Designing a minibinder against an Xcc1710-like domain-containing protein, change by change

The target is an Xcc1710-like domain-containing protein from Alphaproteobacteria, and the sequence below may be one domain of it. The binder is a 79-residue minibinder. The structures and the direction of every binding change here are computational predictions, and no measurement has confirmed them.

Target sequence: MVEVKTFGDGSDLQLIHGYGDGGFRVSQERYAGDLFLLPRQATSWNPPAHIDELGAGDLLPLMGDVPPPLLILGAGEAPMHPFFELGNALRGHGVAFEVLSTAAACRTWNVLMSEGRSAAAALVALP
Starting design: EEHELGRYDPERLERRYDEREEKFKGSPEKAARFERLKEEARRKGKEDPEKYGEAYVDLVFVAVNRGADSLEEFFALLR

This is the structural model for those sequences.
């Protein structure tokens, strides 16, 4: 679990400054491709080619030993798949789950980080 | 084309709230929760609308789906 009150001790929050062109600008770095975020860690990730096939086994190893209470999936420009099975599986591990467009996920992520809240974001890059 | 976060457009903000509200038409409970949280988020967004206004639209949507009755309650769930 990430504590908000310690962010000034040499670790910077991973804030998203831009998205598009197949990647993201996070803090002072550009990441090509799909991205997985924790409050103080950005990791390239390789979801299934068909995002509808994404399962909890693809996500839980990225969240660490104590998963955050919420995972936000940024599932592309206009996600249509409801991901009910994935959400049910994550709930079984104590992780709430929301599917948003990648753009909405980026905006929501930054607010959660500015409020010092614990979450994860799994983001599919937009062209 | 890369998109920068944070540009404020009040007419777009209202369209975004309308779009999100439409998603809850089939659930009177979620629609009522959305309306309450929208008012709370509008107050918070007015404090820094160029930075946080549109992001609060998405946050209200998430909070409604989590069953929170206020933004304060929602943030407490994520501590």
């Amino acid at each position: 679990m990430v504590e908000v009150k310690t962010f000034g001790d040499g670790s910077d929050l991973q804030l998203i400054h831009g998205y598009g062109d197949g990647g993201f600008r996070v803090s002072q770095e550009r990441y090509a491709g799909d991205l997985f975020l924790l409050p103080r860690q950005a990791t390239s990730w390789n979801p299934p080619a068909h995002i509808d096939e994404l399962g909890a086994g693809d996500l839980l190893p990225l969240m660490g030993d104590v998963p955050p209470p919420l995972l936000i999936l940024g599932a592309g420009e206009a996600p249509m798949h409801p991901f009910f099975e994935l959400g049910n599986a994550l709930r079984g591990h104590g992780v709430a789950f929301e599917v948003l467009s990648t753009a909405a996920a980026c905006r929501t992520w930054n607010v959660l980080m500015s409020e010092g809240r614990s979450a994860a974001a799994a983001l599919v890059a937009l062209p | 084309e890369e998109h920068e976060l944070g540009r404020y457009d009040p007419e777009r903000l209202e369209r975004r709230y309308d779009e999100r509200e439409e998603k809850f038409k089939g659930s009177p409970e979620k629609a009522a929760r959305f309306e309450r949280l929208k008012e709370e988020a509008r107050r918070k967004g007015k404090e820094d609308p160029e930075k946080y206004g549109e992001a609060y639209v998405d946050l209200v949507f998430v909070a409604v789906n989590r069953g929170a009755d206020s933004l304060e309650e929602f943030f407490a769930l994520l501590r």

In the modelled starting pose, the binder's first strand pairs backbone to backbone with target His17 and Tyr19, and its Leu5 rests on target Ile16, His17, Tyr19 and Cys106. On the binder's third helix, Glu54 and Asp58 form salt bridges with target Arg107, while Phe61 and Val62 meet target Leu100. Phe74, Phe75 and Leu78, at the binder's C-terminal end, cover a patch that includes target Leu70, Leu112 and Arg117. Each candidate below is compared with the parent, meaning the best design so far, and its changes are kept only if it ranks better.

1. Our model suggests that changing glutamate 4 to isoleucine, leucine 5 to glutamine, valine 62 to glycine and phenylalanine 75 to leucine strongly hinders recognition of the target. In the parent, Leu5 sits on target Ile16, His17, Tyr19 and Cys106, Val62 touches Glu98 and Leu100, and Phe75 covers Leu112, Glu115 and Arg117. Glu4 makes only light contact. The variant yields no pose the model trusts. Losing greasy surface at three positions is a plausible reason, but the changes can't be separated. The parent stays.

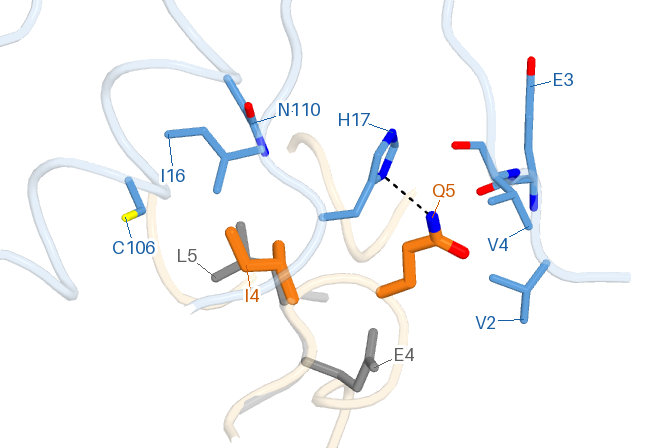
Close-up of glutamate 4 to isoleucine and leucine 5 to glutamine, with old side chains gray, new ones orange and target residues, including Ile16, His17 and Cys106, blue. Dashes in these pictures mark polar contacts in a single prediction; some don't hold up in repeat predictions, and the text doesn't count them.

2. Next come glutamate 1 to methionine, in the N-terminal loop, and alanine 55 to valine, on the third helix. The variant's predicted affinity for the target decreases. In the parent, the backbone of Glu1 hydrogen-bonds to target Asp21 and Ala55 packs against target Arg107. The new placement is too uncertain to read. Valine's extra bulk near Arg107 may be a problem, though methionine could share the blame. The parent is unchanged.

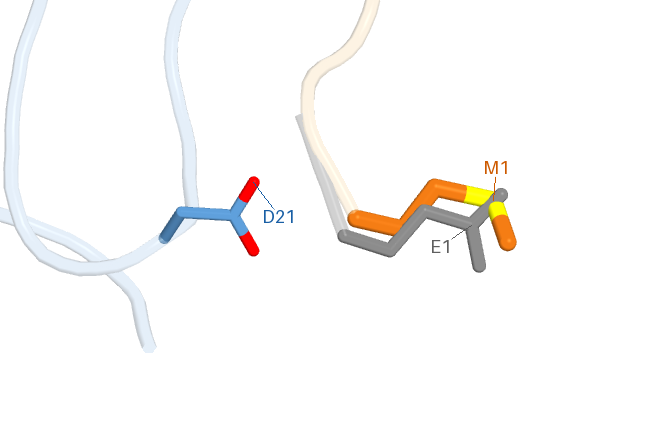
Close-up of glutamate 1 to methionine beside target Asp21.

3. This candidate has one change, glutamate 2 to aspartate, in the N-terminal loop. In this variant, recognition of the target is predicted to be improved over the parent. Glu2 has a salt bridge with target Arg25 but also sits near the like charge of target Asp21; Asp2 holds no lasting contact. The pose shifts, so His3 loses its pairing with target Tyr19, while binder Glu50 gains a salt bridge with target Lys5. These contacts don't clearly explain the gain. Asp2 enters the parent.

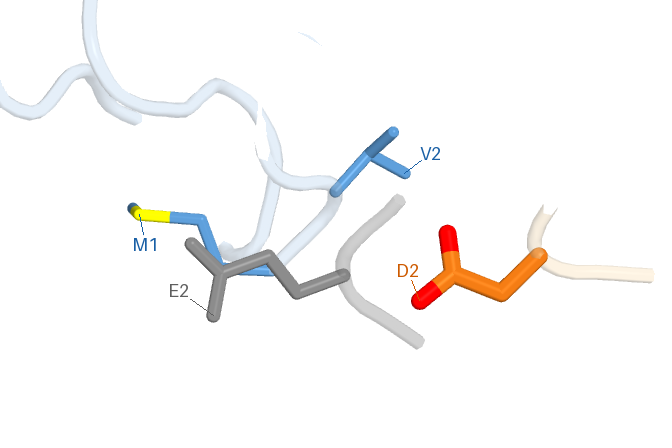
Close-up of glutamate 2 to aspartate, with the old binder laid onto the new pose and target Met1 and Val2 drawn.

4. Predicted affinity for the target after tyrosine 52 to glutamine, aspartate 58 to phenylalanine, leucine 59 to glutamine and leucine 77 to glutamine: sharply reduced. In the parent, Asp58 forms a salt bridge with target Arg107 and Leu59 packs on target Leu112, while Tyr52 and Leu77 touch the target only lightly. No dependable pose emerges. Removing the negative charge that faces Arg107 probably hurts, but four changes came together. None is kept.

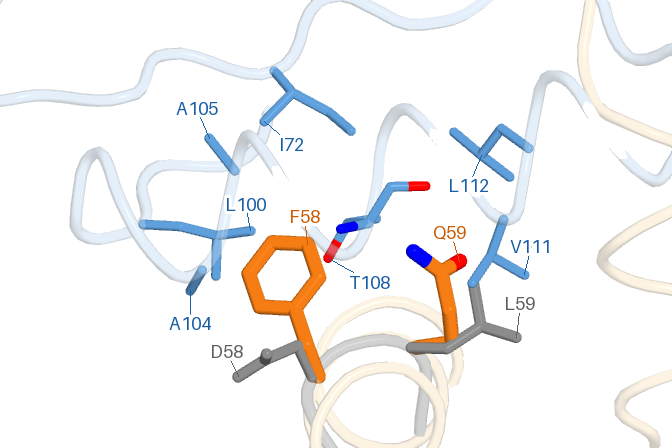
Close-up of aspartate 58 to phenylalanine and leucine 59 to glutamine, with the variant laid onto the earlier pose and target Ala104, Thr108 and Leu112 among the residues drawn.

5. Leucine 59 to lysine, leucine 77 to phenylalanine, leucine 78 to isoleucine and arginine 79 to lysine are, as a set, likely detrimental to binding the target, relative to the parent. Phe77 gains broad contact with target Leu70, Ile72, Glu98, Thr108 and Leu112. However, Lys59 loses Leu112, and Ile78 keeps only Thr108, where Leu78 had covered Pro69, Leu70, Leu112 and Arg117 and paired with the Ser118 backbone. Residue 79 stays peripheral. Perhaps the new aromatic contact doesn't repay those losses in this different pose. The parent stands.

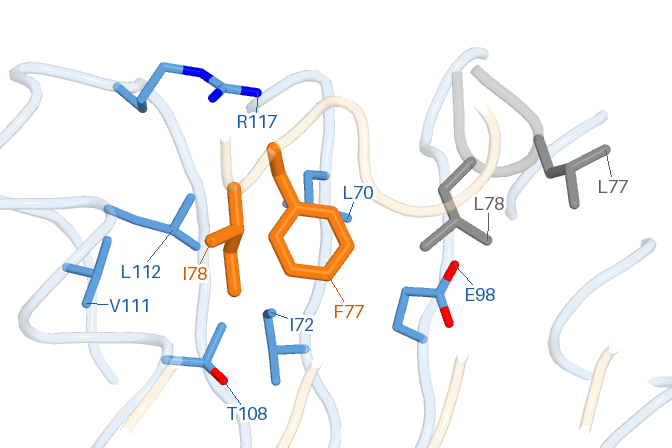
Close-up of leucine 78 to isoleucine and leucine 77 to phenylalanine, with the old binder laid onto the new pose and target Leu70, Thr108 and Leu112 among the residues drawn.

6. It seems that arginine 16 to histidine, alanine 55 to methionine, leucine 78 to isoleucine and arginine 79 to phenylalanine, when placed together in the parent, are unfavorable to predicted binding. Arg16 had sat near the like charge of target Arg107; His16 makes no steady contact. Met55 only grazes the target. Phe79 takes over Leu78's old surface at target Pro69, Leu70, Leu112 and Arg117, but the backbone pairing with Ser118 disappears. That loss may matter, though the set can't be untangled. Nothing is carried forward.

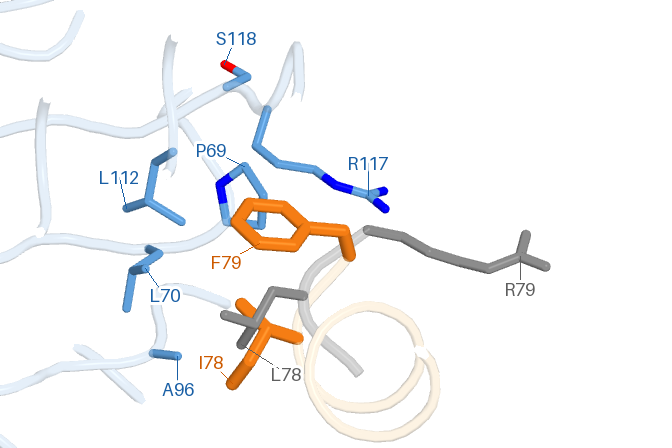
Close-up of leucine 78 to isoleucine and arginine 79 to phenylalanine, with the old binder laid onto the new pose and target Pro69, Leu70 and Ser118 among the residues drawn.

7. Our model suggests that glutamate 1 to glutamine together with arginine 66 to methionine, on the third helix, enhances recognition of the target. Residue 1 has no steady contact before or after. Arg66 packs on target Ala96, whereas Met66 reaches both Ala96 and Leu70, and neighboring Val62 also gains Leu70. An uncharged, flexible side chain plausibly suits this greasy patch better, but Gln1 isn't tested separately. Both changes join the parent.

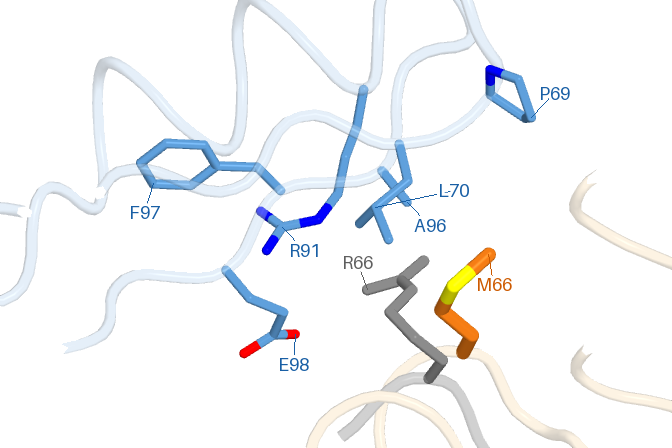
Close-up of arginine 66 to methionine near target Leu70, Ala96 and Glu98.

8. Here alanine 55 to glycine stands alone. The variant's predicted affinity for the target increases. Ala55 packs on target Arg107 and Val111, while Gly55 merely brushes them. Around it, Tyr56 gains a hydrogen bond to target Glu115 and Phe61 regains target Leu100, although Phe75 gives up Leu112. A likely reading is that less bulk here lets the neighbors settle better. Gly55 is now in the parent.

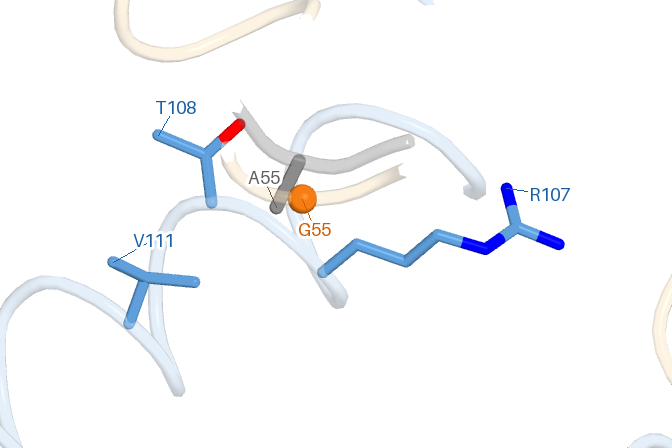
Close-up of alanine 55 to glycine beside target Arg107, Thr108 and Val111.

9. The changes are aspartate 2 to glutamate and leucine 59 to alanine. In this variant, predicted recognition of the target is about equal to that of the parent. Glu2 restores the salt bridge with target Arg25, and His3 pairs with target Tyr19 again. Ala59 keeps target Val111 but loses Leu112, and Glu50 drops its salt bridge with Lys5. Gains and losses may simply offset. The parent keeps Asp2 and Leu59.

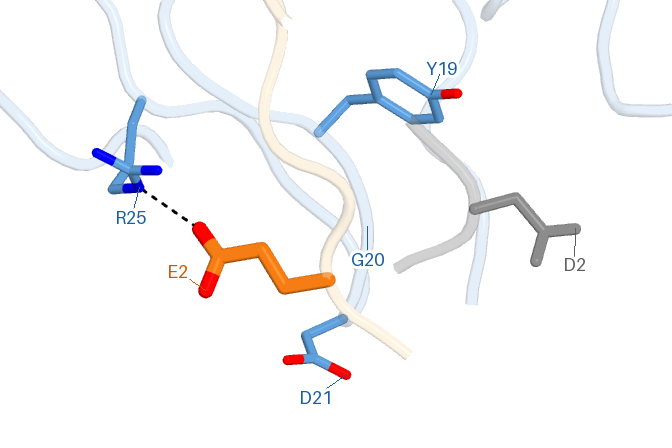
Close-up of aspartate 2 to glutamate, with the old binder laid onto the new pose and target Tyr19, Asp21 and Arg25 among the residues drawn.

10. Predicted affinity for the target after aspartate 2 to glutamate, leucine 59 to alanine and valine 60 to leucine: improved. Glu2 again bridges to target Arg25, His3 pairs with Tyr19, and Ala59 keeps only Val111. Residue 60, on the third helix, has no steady target contact either way. Since the first two changes alone leave the prediction about level, the difference points to Leu60. It may improve packing within the binder, but the contacts can't show that. All three changes are carried forward.

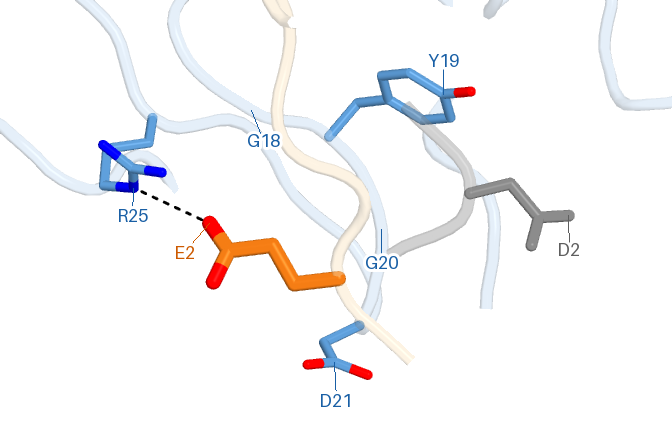
Close-up of aspartate 2 to glutamate, with the old binder laid onto the new pose and target Tyr19, Asp21 and Arg25 among the residues drawn.

11. Histidine 3 to glutamate, leucine 5 to glycine, valine 62 to asparagine and leucine 78 to arginine are, together, likely strongly detrimental to binding the target, relative to the parent. His3 and Leu5 anchor the strand pairing at target Tyr19 and His17, Val62 packs on Glu98, and Leu78 covers Pro69, Leu70, Leu112 and Arg117. The model can't place the variant with confidence. Arg78 would bring positive charge towards target Arg117, one plausible fault among several. The parent remains.

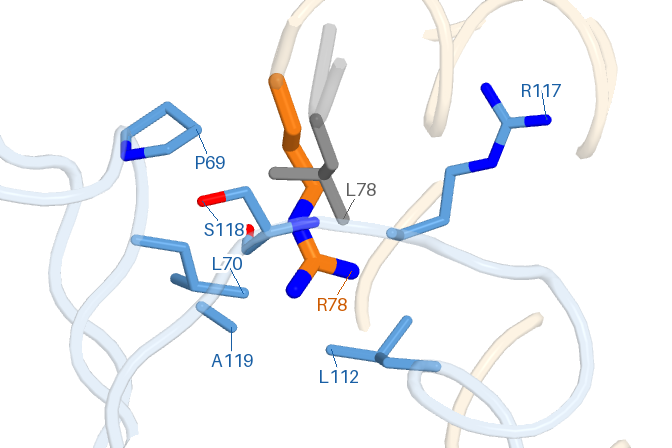
Close-up of leucine 78 to arginine, with the variant laid onto the earlier pose and target Leu70, Leu112 and Arg117 among the residues drawn.

12. It seems that lysine 51 to proline, aspartate 58 to leucine and phenylalanine 75 to methionine, when placed in the parent, are strongly unfavorable to predicted binding. Lys51 forms a salt bridge with target Glu115, Asp58 does the same with Arg107, and Phe75 packs on Val111, Leu112, Glu115 and Arg117. Proline and leucine can't replace those charges, which probably contributes, but with no reliable pose the shares are unknown. The parent is retained.

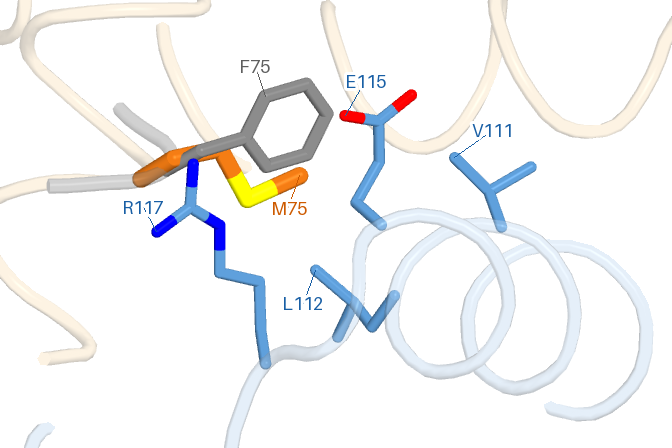
Close-up of phenylalanine 75 to methionine beside target Val111, Leu112, Glu115 and Arg117.

13. Our model suggests that leucine 78 to isoleucine, now on its own in the C-terminal loop, hinders recognition of the target. Ile78 still touches target Leu70, Leu112 and Arg117 but loses Pro69 and the backbone pairing with Ser118. The two side chains are equally greasy, so shape rather than polarity is the likelier issue. Leu78 stays in the parent.

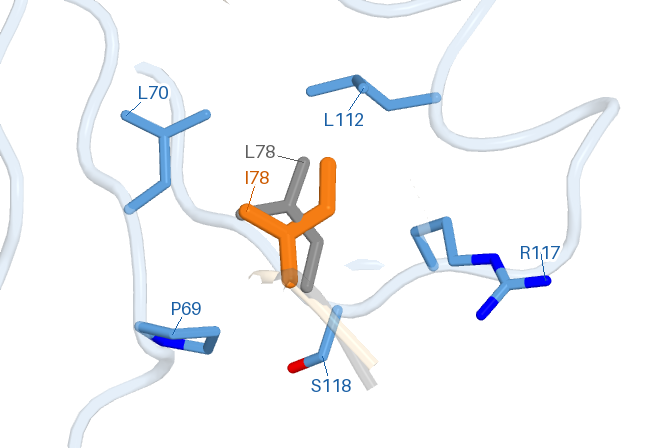
Close-up of leucine 78 to isoleucine near target Pro69, Leu70, Leu112, Arg117 and Ser118.

14. Now glutamate 54 to glutamine, asparagine 65 to threonine, methionine 66 to phenylalanine and phenylalanine 74 to tyrosine are made together. The variant's predicted affinity for the target decreases sharply. Glu54 has a salt bridge with target Arg107, Asn65 a hydrogen bond to Glu98, Met66 packs on Leu70 and Ala96, and Phe74 on Leu112. Glutamine lacks the charge to answer Arg107, a probable part of the loss. With no trustworthy pose, the rest is unresolved. All four are dropped.

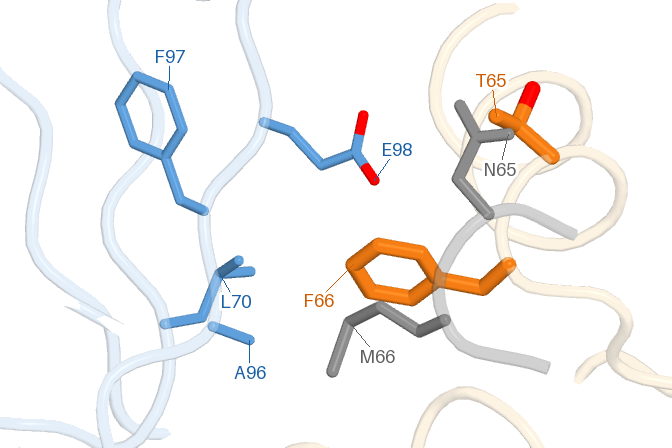
Close-up of methionine 66 to phenylalanine and asparagine 65 to threonine near target Leu70, Ala96, Phe97 and Glu98.

15. The set is glutamine 1 to glutamate, phenylalanine 61 to isoleucine and valine 62 to lysine. In this variant, recognition of the target is predicted to be much poorer than in the parent. Phe61 packs on target Leu100, Val62 on Glu98, and the backbone of Gln1 hydrogen-bonds to Asp21. Again the pose is unreliable. Losing the aromatic ring at Leu100 may contribute, but no single change can be blamed. The parent holds.

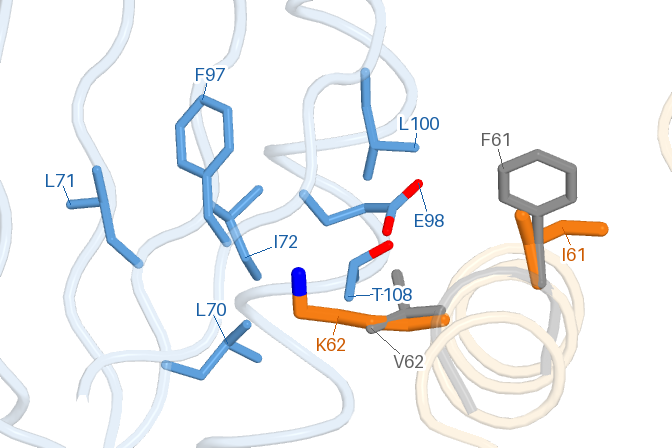
Close-up of valine 62 to lysine and phenylalanine 61 to isoleucine, with the variant laid onto the earlier pose and target Leu70, Glu98 and Leu100 among the residues drawn.

16. Predicted affinity for the target after leucine 13 to valine, alanine 41 to leucine, glycine 45 to alanine and phenylalanine 61 to tyrosine: improved. The first three lie on helices one and two, away from the target. Tyr61 stays aromatic and still packs on target Leu100. Lys51 loses its salt bridge with Glu115, so the contacts don't account for the gain; a steadier binder fold is only a possibility. All four changes enter the parent.

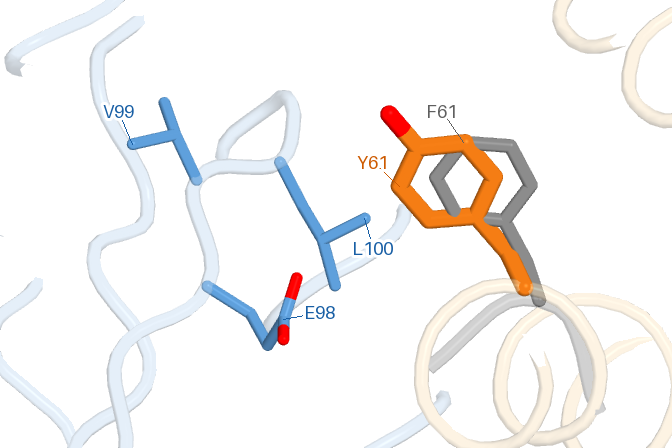
Close-up of phenylalanine 61 to tyrosine beside target Glu98, Val99 and Leu100.

17. Glutamine 1 to glutamate, histidine 3 to lysine, glutamate 4 to aspartate and glycine 55 to alanine are together likely detrimental to binding the target, relative to the parent. Yet Lys3 keeps His3's contacts with target Tyr19, Asp4 gains a salt bridge with Arg25, and Ala55 packs on Arg107. The contacts look no poorer, so they don't explain the result. Restoring bulk at 55 is one suspect, given candidate 8. The parent is kept.

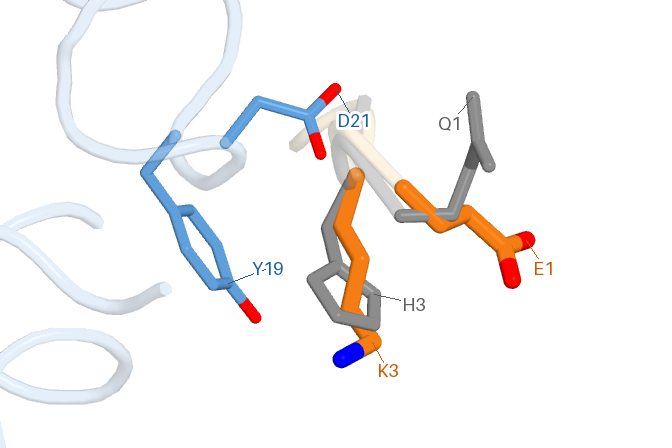
Close-up of histidine 3 to lysine and glutamine 1 to glutamate near target Tyr19 and Asp21.

The overall best is therefore candidate 16, predicted to be far better than the starting design. It differs from the start by Gln1, Val13, Leu41, Ala45, Gly55, Ala59, Leu60, Tyr61 and Met66.

Final design: QEHELGRYDPERVERRYDEREEKFKGSPEKAARFERLKEELRRKAKEDPEKYGEGYVDALYVAVNMGADSLEEFFALLR

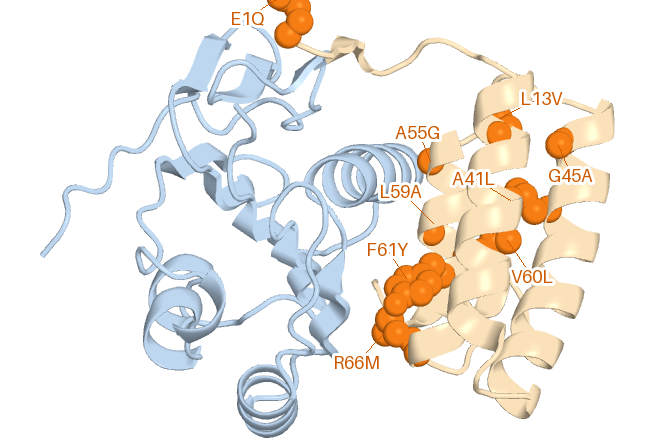
The whole final complex, with the target pale blue, the binder pale orange and the side chains that differ from the start shown as orange spheres.

What does this target want from a binder? The predictions favor a first strand that pairs with target His17 and Tyr19, with a greasy Leu5 behind it; polar or missing side chains at 5 appear only in sets that fare far worse. Around target Arg107, they favor acids at 54 and 58, and sets that remove either charge do badly. Position 55 wants almost nothing: glycine beats alanine in a direct test, and bulkier residues appear only in losing sets.

Further along the third helix, keep an aromatic at 61 for target Leu100, valine at 62 and, more tentatively, methionine at 66 near Leu70 and Ala96. At the C-terminal end, keep Phe74 and Phe75 over target Leu112. Leucine at 78 has the clearest support, since even isoleucine alone costs predicted affinity. Avoid adding positive charge near Arg117. Position 2 tolerates either acid, and position 1 remains unsettled. Finally, look beyond the interface: Leu60 seems to help without touching the target, and contacts alone don't always foretell the ranking.